# A nanobody against a DUF1064 protein

The DUF1064 domain-containing protein from Erythrobacteraceae shown here has a single tryptophan, set in a loop beside a phenylalanine and several glutamines. That loop, with neighbouring strands and a helix, formed the site for a nanobody. Nothing was measured experimentally: all structures and binding effects are computational predictions.

Target: MKRYFARKTLCVHGHTHASSREASRCADLHLRERLGEITNLQVEPQFWFQIDGQPIKHLNGRRVGYKPDFTYTELPSQQDVAEDVKAKNGHMERDVPLRMAIFRHLFPHIELRVVK

Starting nanobody: QVQLQESGGGLVQAGGSLRLSCAASERFSSLLSVGWFRQAPGREREFLAQIDLSSGRAYYAESVKDRTTISRDNAKNTVYLEMNNLNADDTGIYFCAARLKYRGANGMPPRYWGQGTQVTVSS

The two are predicted to dock like this:
Amino acid sequence: MKRYFARKTLCVHGHTHASSREASRCADLHLRERLGEITNLQVEPQFWFQIDGQPIKHLNGRRVGYKPDFTYTELPSQQDVAEDVKAKNGHMERDVPLRMAIFRHLFPHIELRVVK
Amino acid sequence: QVQLQESGGGLVQAGGSLRLSCAASERFSSLLSVGWFRQAPGREREFLAQIDLSSGRAYYAESVKDRTTISRDNAKNTVYLEMNNLNADDTGIYFCAARLKYRGANGMPPRYWGQGTQVTVSS
């Protein structure tokens, strides 16, 4: 299956997002950062899965991982958060819930949130 | 990897001031933020202040914001914490911590911590 890289719509802050919902959330998160409610905002950071320091790989050798739409740190709590923005119809690719479950297990210090 | 070195701790009189330094091994262009925390004996590590290195914006814990300043010197790759009107409750080990920008590594690298510097406030 061909991997898709979204060189989509630039948001008002210069990021490229796969959908208008993600662009809208990016604007919301930047406002929260401006207000001092969050810090360390990152767009589409990649996480790779490991067990005992060994990468988990597909049969073709590619690494298995998860890419939330955003990560940031809430203030004053210092809680690290990963967000994934739902599609407008609430649809989620079949393997996404599995990757989210693995992510929550491997990165228990990061709170994973599904927005909308 | 980021290596952080705190300095400027020691014995301080009550009512006095401290100025701590945190020297980073990475250029500030590679960092998202640097913050300061402290840990008193028998207590959990407590957030004090953080500076966003791209914007220069500072964030402070409510309990210390009226007497605390965080700042940076890009040329020296160093972040400073100044705190005034010290009292005995300010005694503890002070740590700086940094976050790297995402650079194709795991998406939120763990915070990198310095070794800490002891601050002791005497009456």

Numbering runs sequentially along each chain and follows no antibody scheme. Each design was built on, and compared with, the best so far, called the template.

## CDR2 and CDR3 across the site

The first design combined R57L and M108W. In CDR2, R57 had hydrogen-bonded to the backbone of target E33 and R34, while M108 in CDR3 nestled among target F47, T71, D80 and I110. It seemed from the prediction that this variant bound less strongly than the template. It could not be placed reliably. Lost hydrogen bonds or an oversized indole could be responsible, but the pairing left that open.

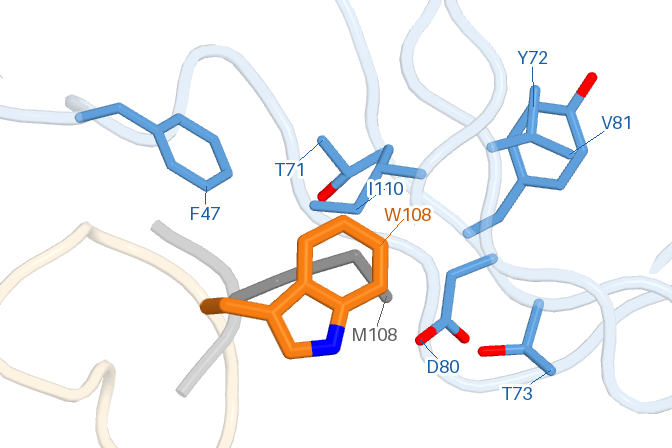
M108W beside target F47, T71, D80 and I110, with the old side chain gray, the new one orange and target residues blue. Throughout, dashed lines are the polar contacts of just the one model drawn; the discussion ignores those that don't recur across predictions.

Y59E replaced a CDR2 tyrosine that lay against target G36, T39 and L75. The substitution was predicted to leave the nanobody less able to bind. No trustworthy arrangement emerged, perhaps because a charged carboxylate is a poor stand-in for a ring covering largely nonpolar surface.

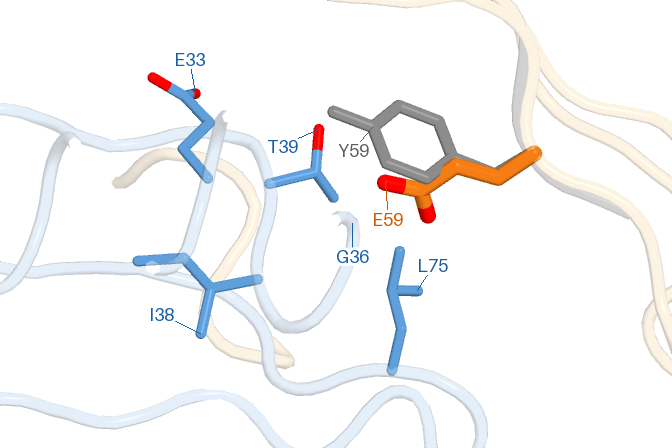
Y59E laid onto the earlier design's pose, near target E33, G36, T39 and L75.

G107L added a side chain where CDR3 made a backbone-to-backbone hydrogen bond with target Q46. Once it was made, the modelled interaction was preserved, and the template stayed. The leucine met target F47 and CDR3 reached target H109, but the Q46 bond and binder contacts with target T39 and N40 went. Gains and losses may have cancelled.

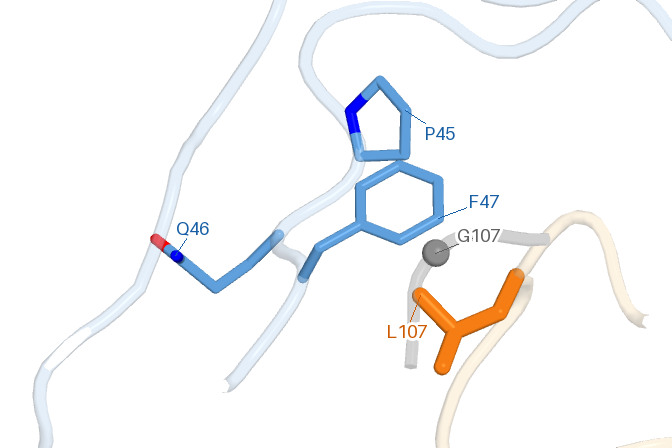
G107L beside target P45, Q46 and F47.

Y102D changed a CDR3 tyrosine that leaned on target Q46 and hydrogen-bonded to its backbone. This variant appeared to bind more strongly in the prediction, and became the template. The aspartate had no lasting partner, but binder R99 gained a hydrogen bond to target T73, and binder R103 one to target Q42. Removing the ring may have let the loop settle differently.

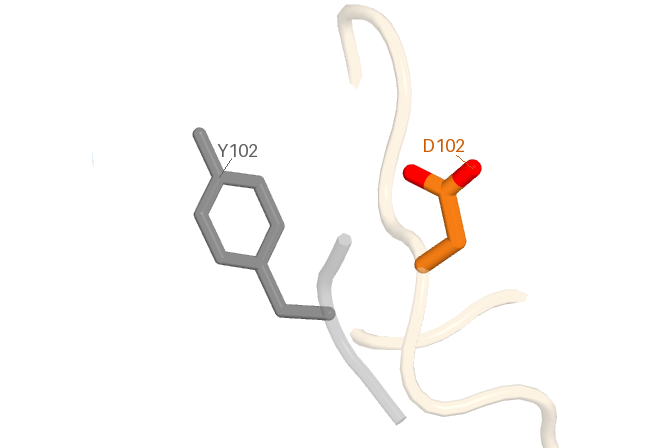
Y102D, with the old binder laid onto the new pose and no target residue close enough to draw.

## CDR3 from base to tip

R111Y removed a CDR3 arginine that hydrogen-bonded to target Q78. The nanobody was expected to be less able to bind as a result. The tyrosine only grazed Q78, the binder moved, and its R57 lost hold of the target backbone. Arginine's long, flexible hydrogen-bond donor probably suited Q78 better than a rigid ring.

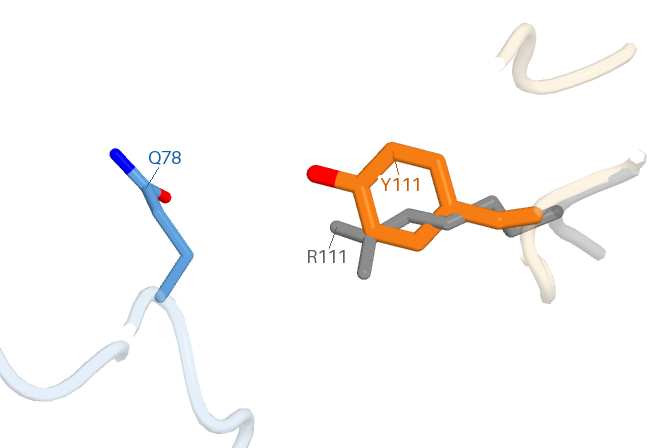
R111Y near target Q78, with the old binder laid onto the new pose.

A105Y enlarged a CDR3 alanine that touched target Q50 and paired backbones with the tryptophan, target W48. With this substitution the predicted interaction held steady, so the template was unchanged. The tyrosine kept both contacts and reached target P55, suggesting room for a ring but little reward.

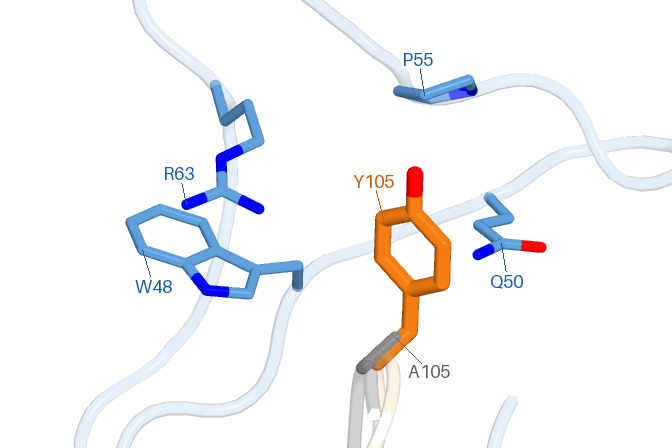
A105Y among target W48, Q50, P55 and R63.

R99D reversed the charge of the CDR3 residue that formed a salt bridge with target D80 and a hydrogen bond with target T73. The variant seemed, computationally, to bind far less strongly. It found no dependable binding position, plausibly because attraction to D80 had become repulsion.

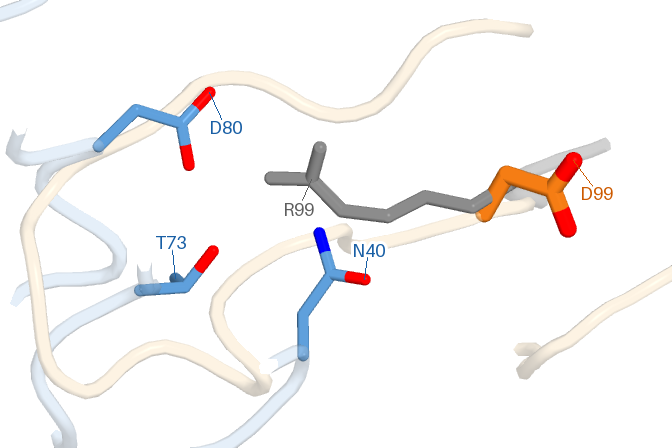
R99D laid onto the earlier design's pose, near target N40, T73 and D80.

R99S and G107S came together, changing that same arginine and a glycine that now just brushed target Q42, P45, Q46 and F47. The pair was predicted to leave the nanobody much less able to bind. Its placement was again uncertain. Serine at 99 would offer neither charge nor much surface, though G107S may share the blame.

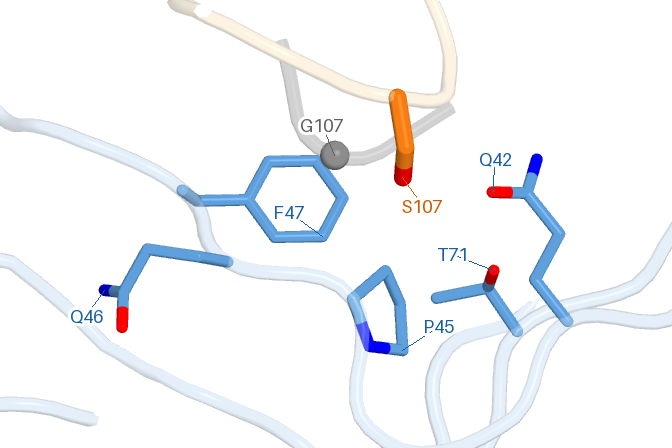
G107S beside target Q42, P45, Q46, F47 and T71.

The next design paired S30D, at a CDR1 position with no consistent target contact, and N106S, where CDR3 skimmed target Q46, F47 and F107. Once both were made, the computed interaction was strengthened, and this became the template. Neither position changed its contacts, although the backbone of binder G107 gained a hydrogen bond to target Q42. Neither substitution could be credited alone.

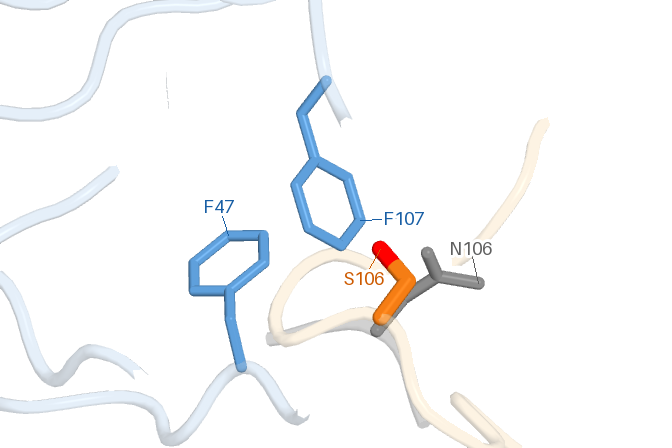
N106S near target F47 and F107.

R111L took away the arginine that rested against and hydrogen-bonded to target Q78. It appeared that modelled binding was far weaker than the template's. The leucine held no contact, the nanobody repositioned, and binder Q50 also lost its bond to Q78. As with tyrosine, the arginine's polar reach seemed to be missed.

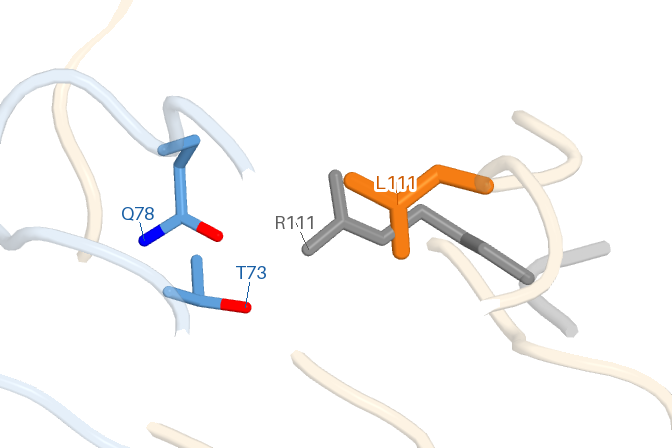
R111L near target T73 and Q78.

S106K lengthened the serine lying lightly against target Q46, F47 and F107. The variant was predicted to be less able to bind. Lysine touched target F47 and bonded through its backbone to target Q42, but the nanobody shifted and its R57 lost its bonds to the target backbone. A long, charged chain may fit awkwardly beside these phenylalanines.

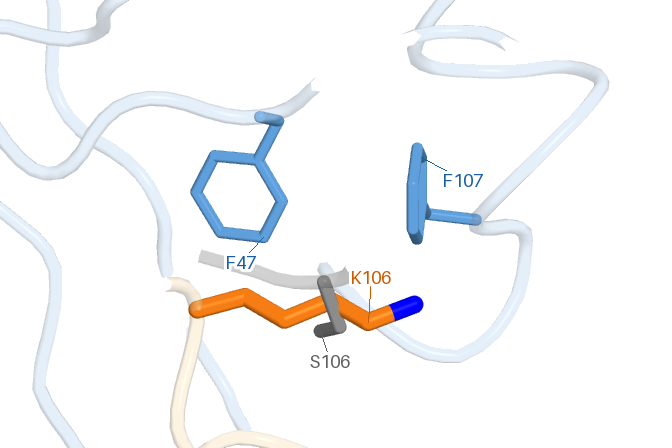
S106K near target F47 and F107.

G107L was tried on the newer template, where the glycine backbone bonded to target Q42. This time the substitution undermined the predicted interaction. Leucine kept that bond and touched target P45, but binder Q50 and R57 lost bonds to target Q78 and E33, respectively. Its effect apparently depended on the surrounding sequence.

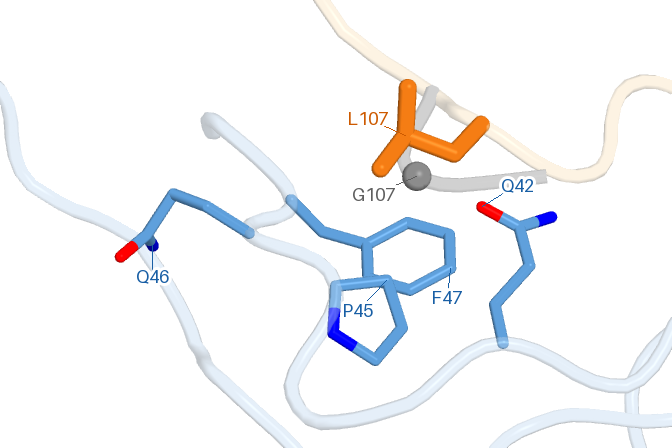
G107L beside target Q42, P45, Q46 and F47.

## The target's strands and nearby loops

R99Y put an aromatic ring in place of the arginine linked to target T73 and D80. The variant seemed to bind about as strongly in the model, and the template stood. The nanobody resettled, with the tyrosine against target N40 and CDR1 engaging target N40 and Q42. These contacts may have compensated for the missing salt bridge.

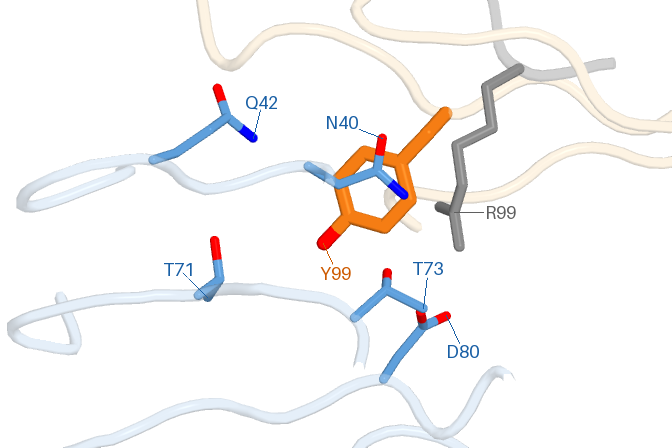
R99Y among target N40, Q42, T71, T73 and D80.

Q50F replaced the binder's CDR2 glutamine, which hydrogen-bonded to target Q78. It was expected to leave the nanobody just as able to bind, and was not carried forward. The ring lay against Q78, and binder G107 regained its backbone bond with target Q46, possibly offsetting bonds lost by binder R57.

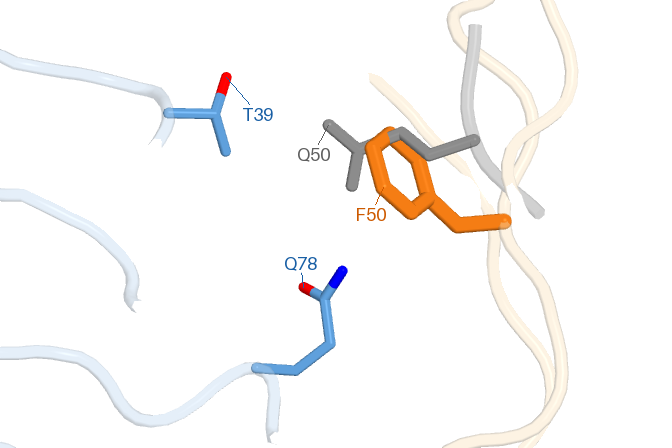
Binder Q50F near target T39 and Q78.

A105L altered the alanine that paired backbones with target W48 and touched target Q50. With leucine there, the computed interaction was weakened. Both contacts disappeared, leaving only a glancing touch on target Q46. Since tyrosine had been tolerated, size alone was an unlikely cause, and losing the W48 pairing may have mattered more.

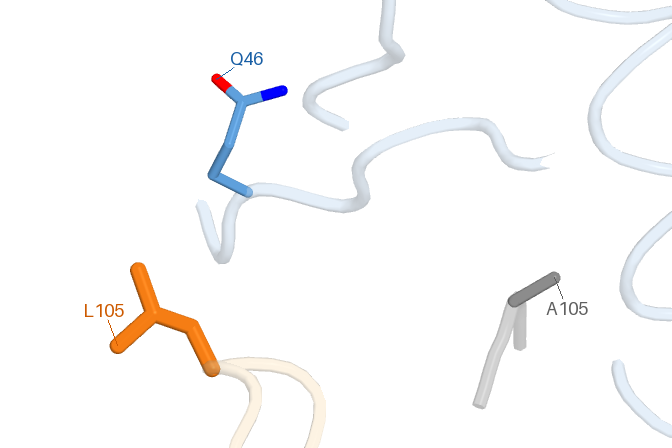
A105L near target Q46, with the old binder laid onto the new pose.

S106D placed a negative charge where serine had grazed target Q46, F47 and F107. The variant appeared to bind much less strongly in the prediction. Aspartate pressed against target F107, while binder R103 lost its bond to target Q42. Carboxylates are costly to strip of water, and together with the lysine result this suggested that charge was unwelcome here.

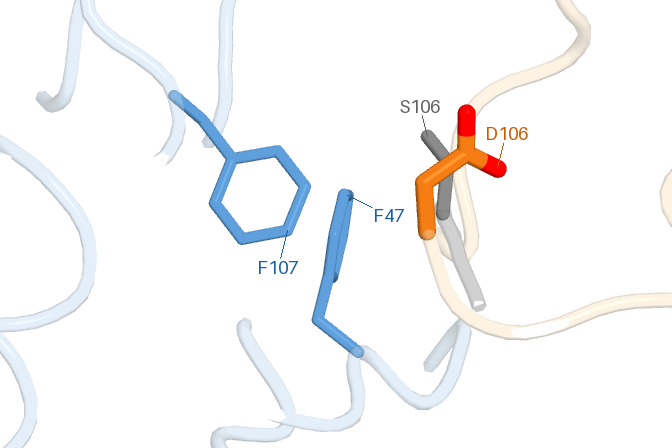
S106D near target F47 and F107.

G107P swapped a flexible glycine, backbone-bonded to target Q42, for proline. This was predicted to leave the nanobody better able to bind, and the design became the template. Proline kept the bond and fitted against target P45, Q46 and F47. Target E33 gained a salt bridge with binder R57 and a hydrogen bond with binder Y59, while binder Q50 switched from target Q78 to N40. The compact ring probably filled space and stiffened the loop in a way leucine could not.

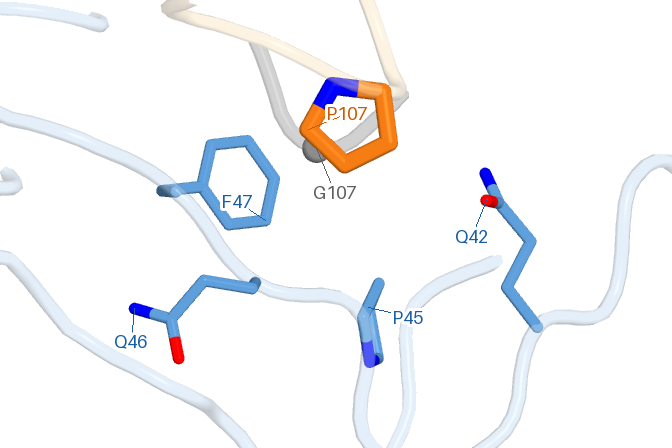
G107P beside target Q42, P45, Q46 and F47.

Q50L and R99V removed the binder's hydrogen bonds to target N40 and T73 and its salt bridge to target D80. Once both were made, the modelled interaction was undermined. Leucine scarcely reached target Q78, valine found no stable partner, and CDR2 lost its new links to target E33. Polar contacts seemed to have gone without compensation, though the two effects could not be separated.

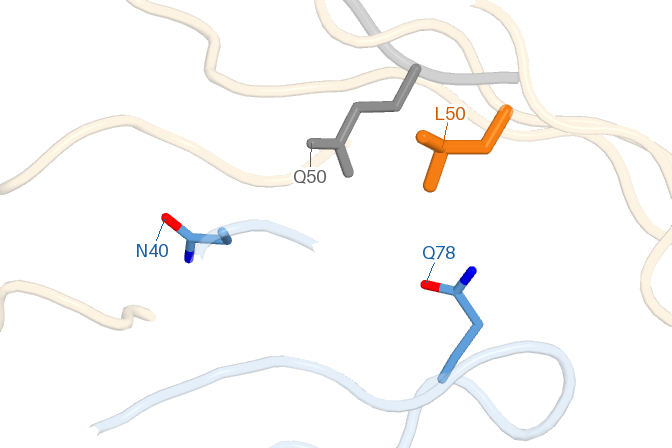
Binder Q50L near target N40 and Q78.

## What this target wants

The best design carried S30D, Y102D, N106S and G107P. It was predicted to bind far better than the starting nanobody, with moderate confidence in the modelled interface.

Final nanobody: QVQLQESGGGLVQAGGSLRLSCAASERFSDLLSVGWFRQAPGREREFLAQIDLSSGRAYYAESVKDRTTISRDNAKNTVYLEMNNLNADDTGIYFCAARLKDRGASPMPPRYWGQGTQVTVSS

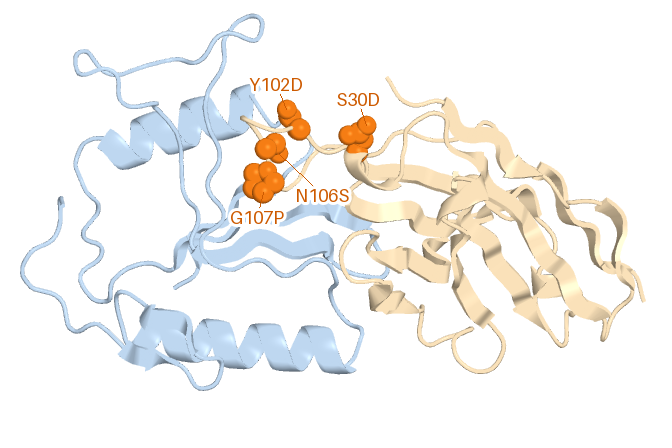
The whole final complex, with the target pale blue, the binder pale orange and side chains that differ from the start as orange spheres.

The predictions favored a CDR3 fitted closely along the target's tryptophan loop. That meant keeping the backbone pairing with target W48 at binder position 105, using alanine or tyrosine, followed by a small neutral residue at 106 and proline at 107. Binder M108 lay among target F47, T71, Y72 and I110, though it was never changed alone. At 102, aspartate was preferred to tyrosine despite making no lasting contact.

Around that loop, the models favored arginine at 99 for target D80 and T73, with tyrosine a comparable alternative in a different pose. Binder R57 and Y59 held target E33, and binder Q50 reached target N40, although phenylalanine had been tolerated at 50. Framework F37 and F47 rested against target Q78. Arginine at 111 also beat both replacements, even though it was not among the final contacts.

The predictions argued against acidic residues at binder positions 59 and 99, either charge at 106, tyrosine or leucine at 111, and leucine at 105. Leucine at 107 was neutral at best.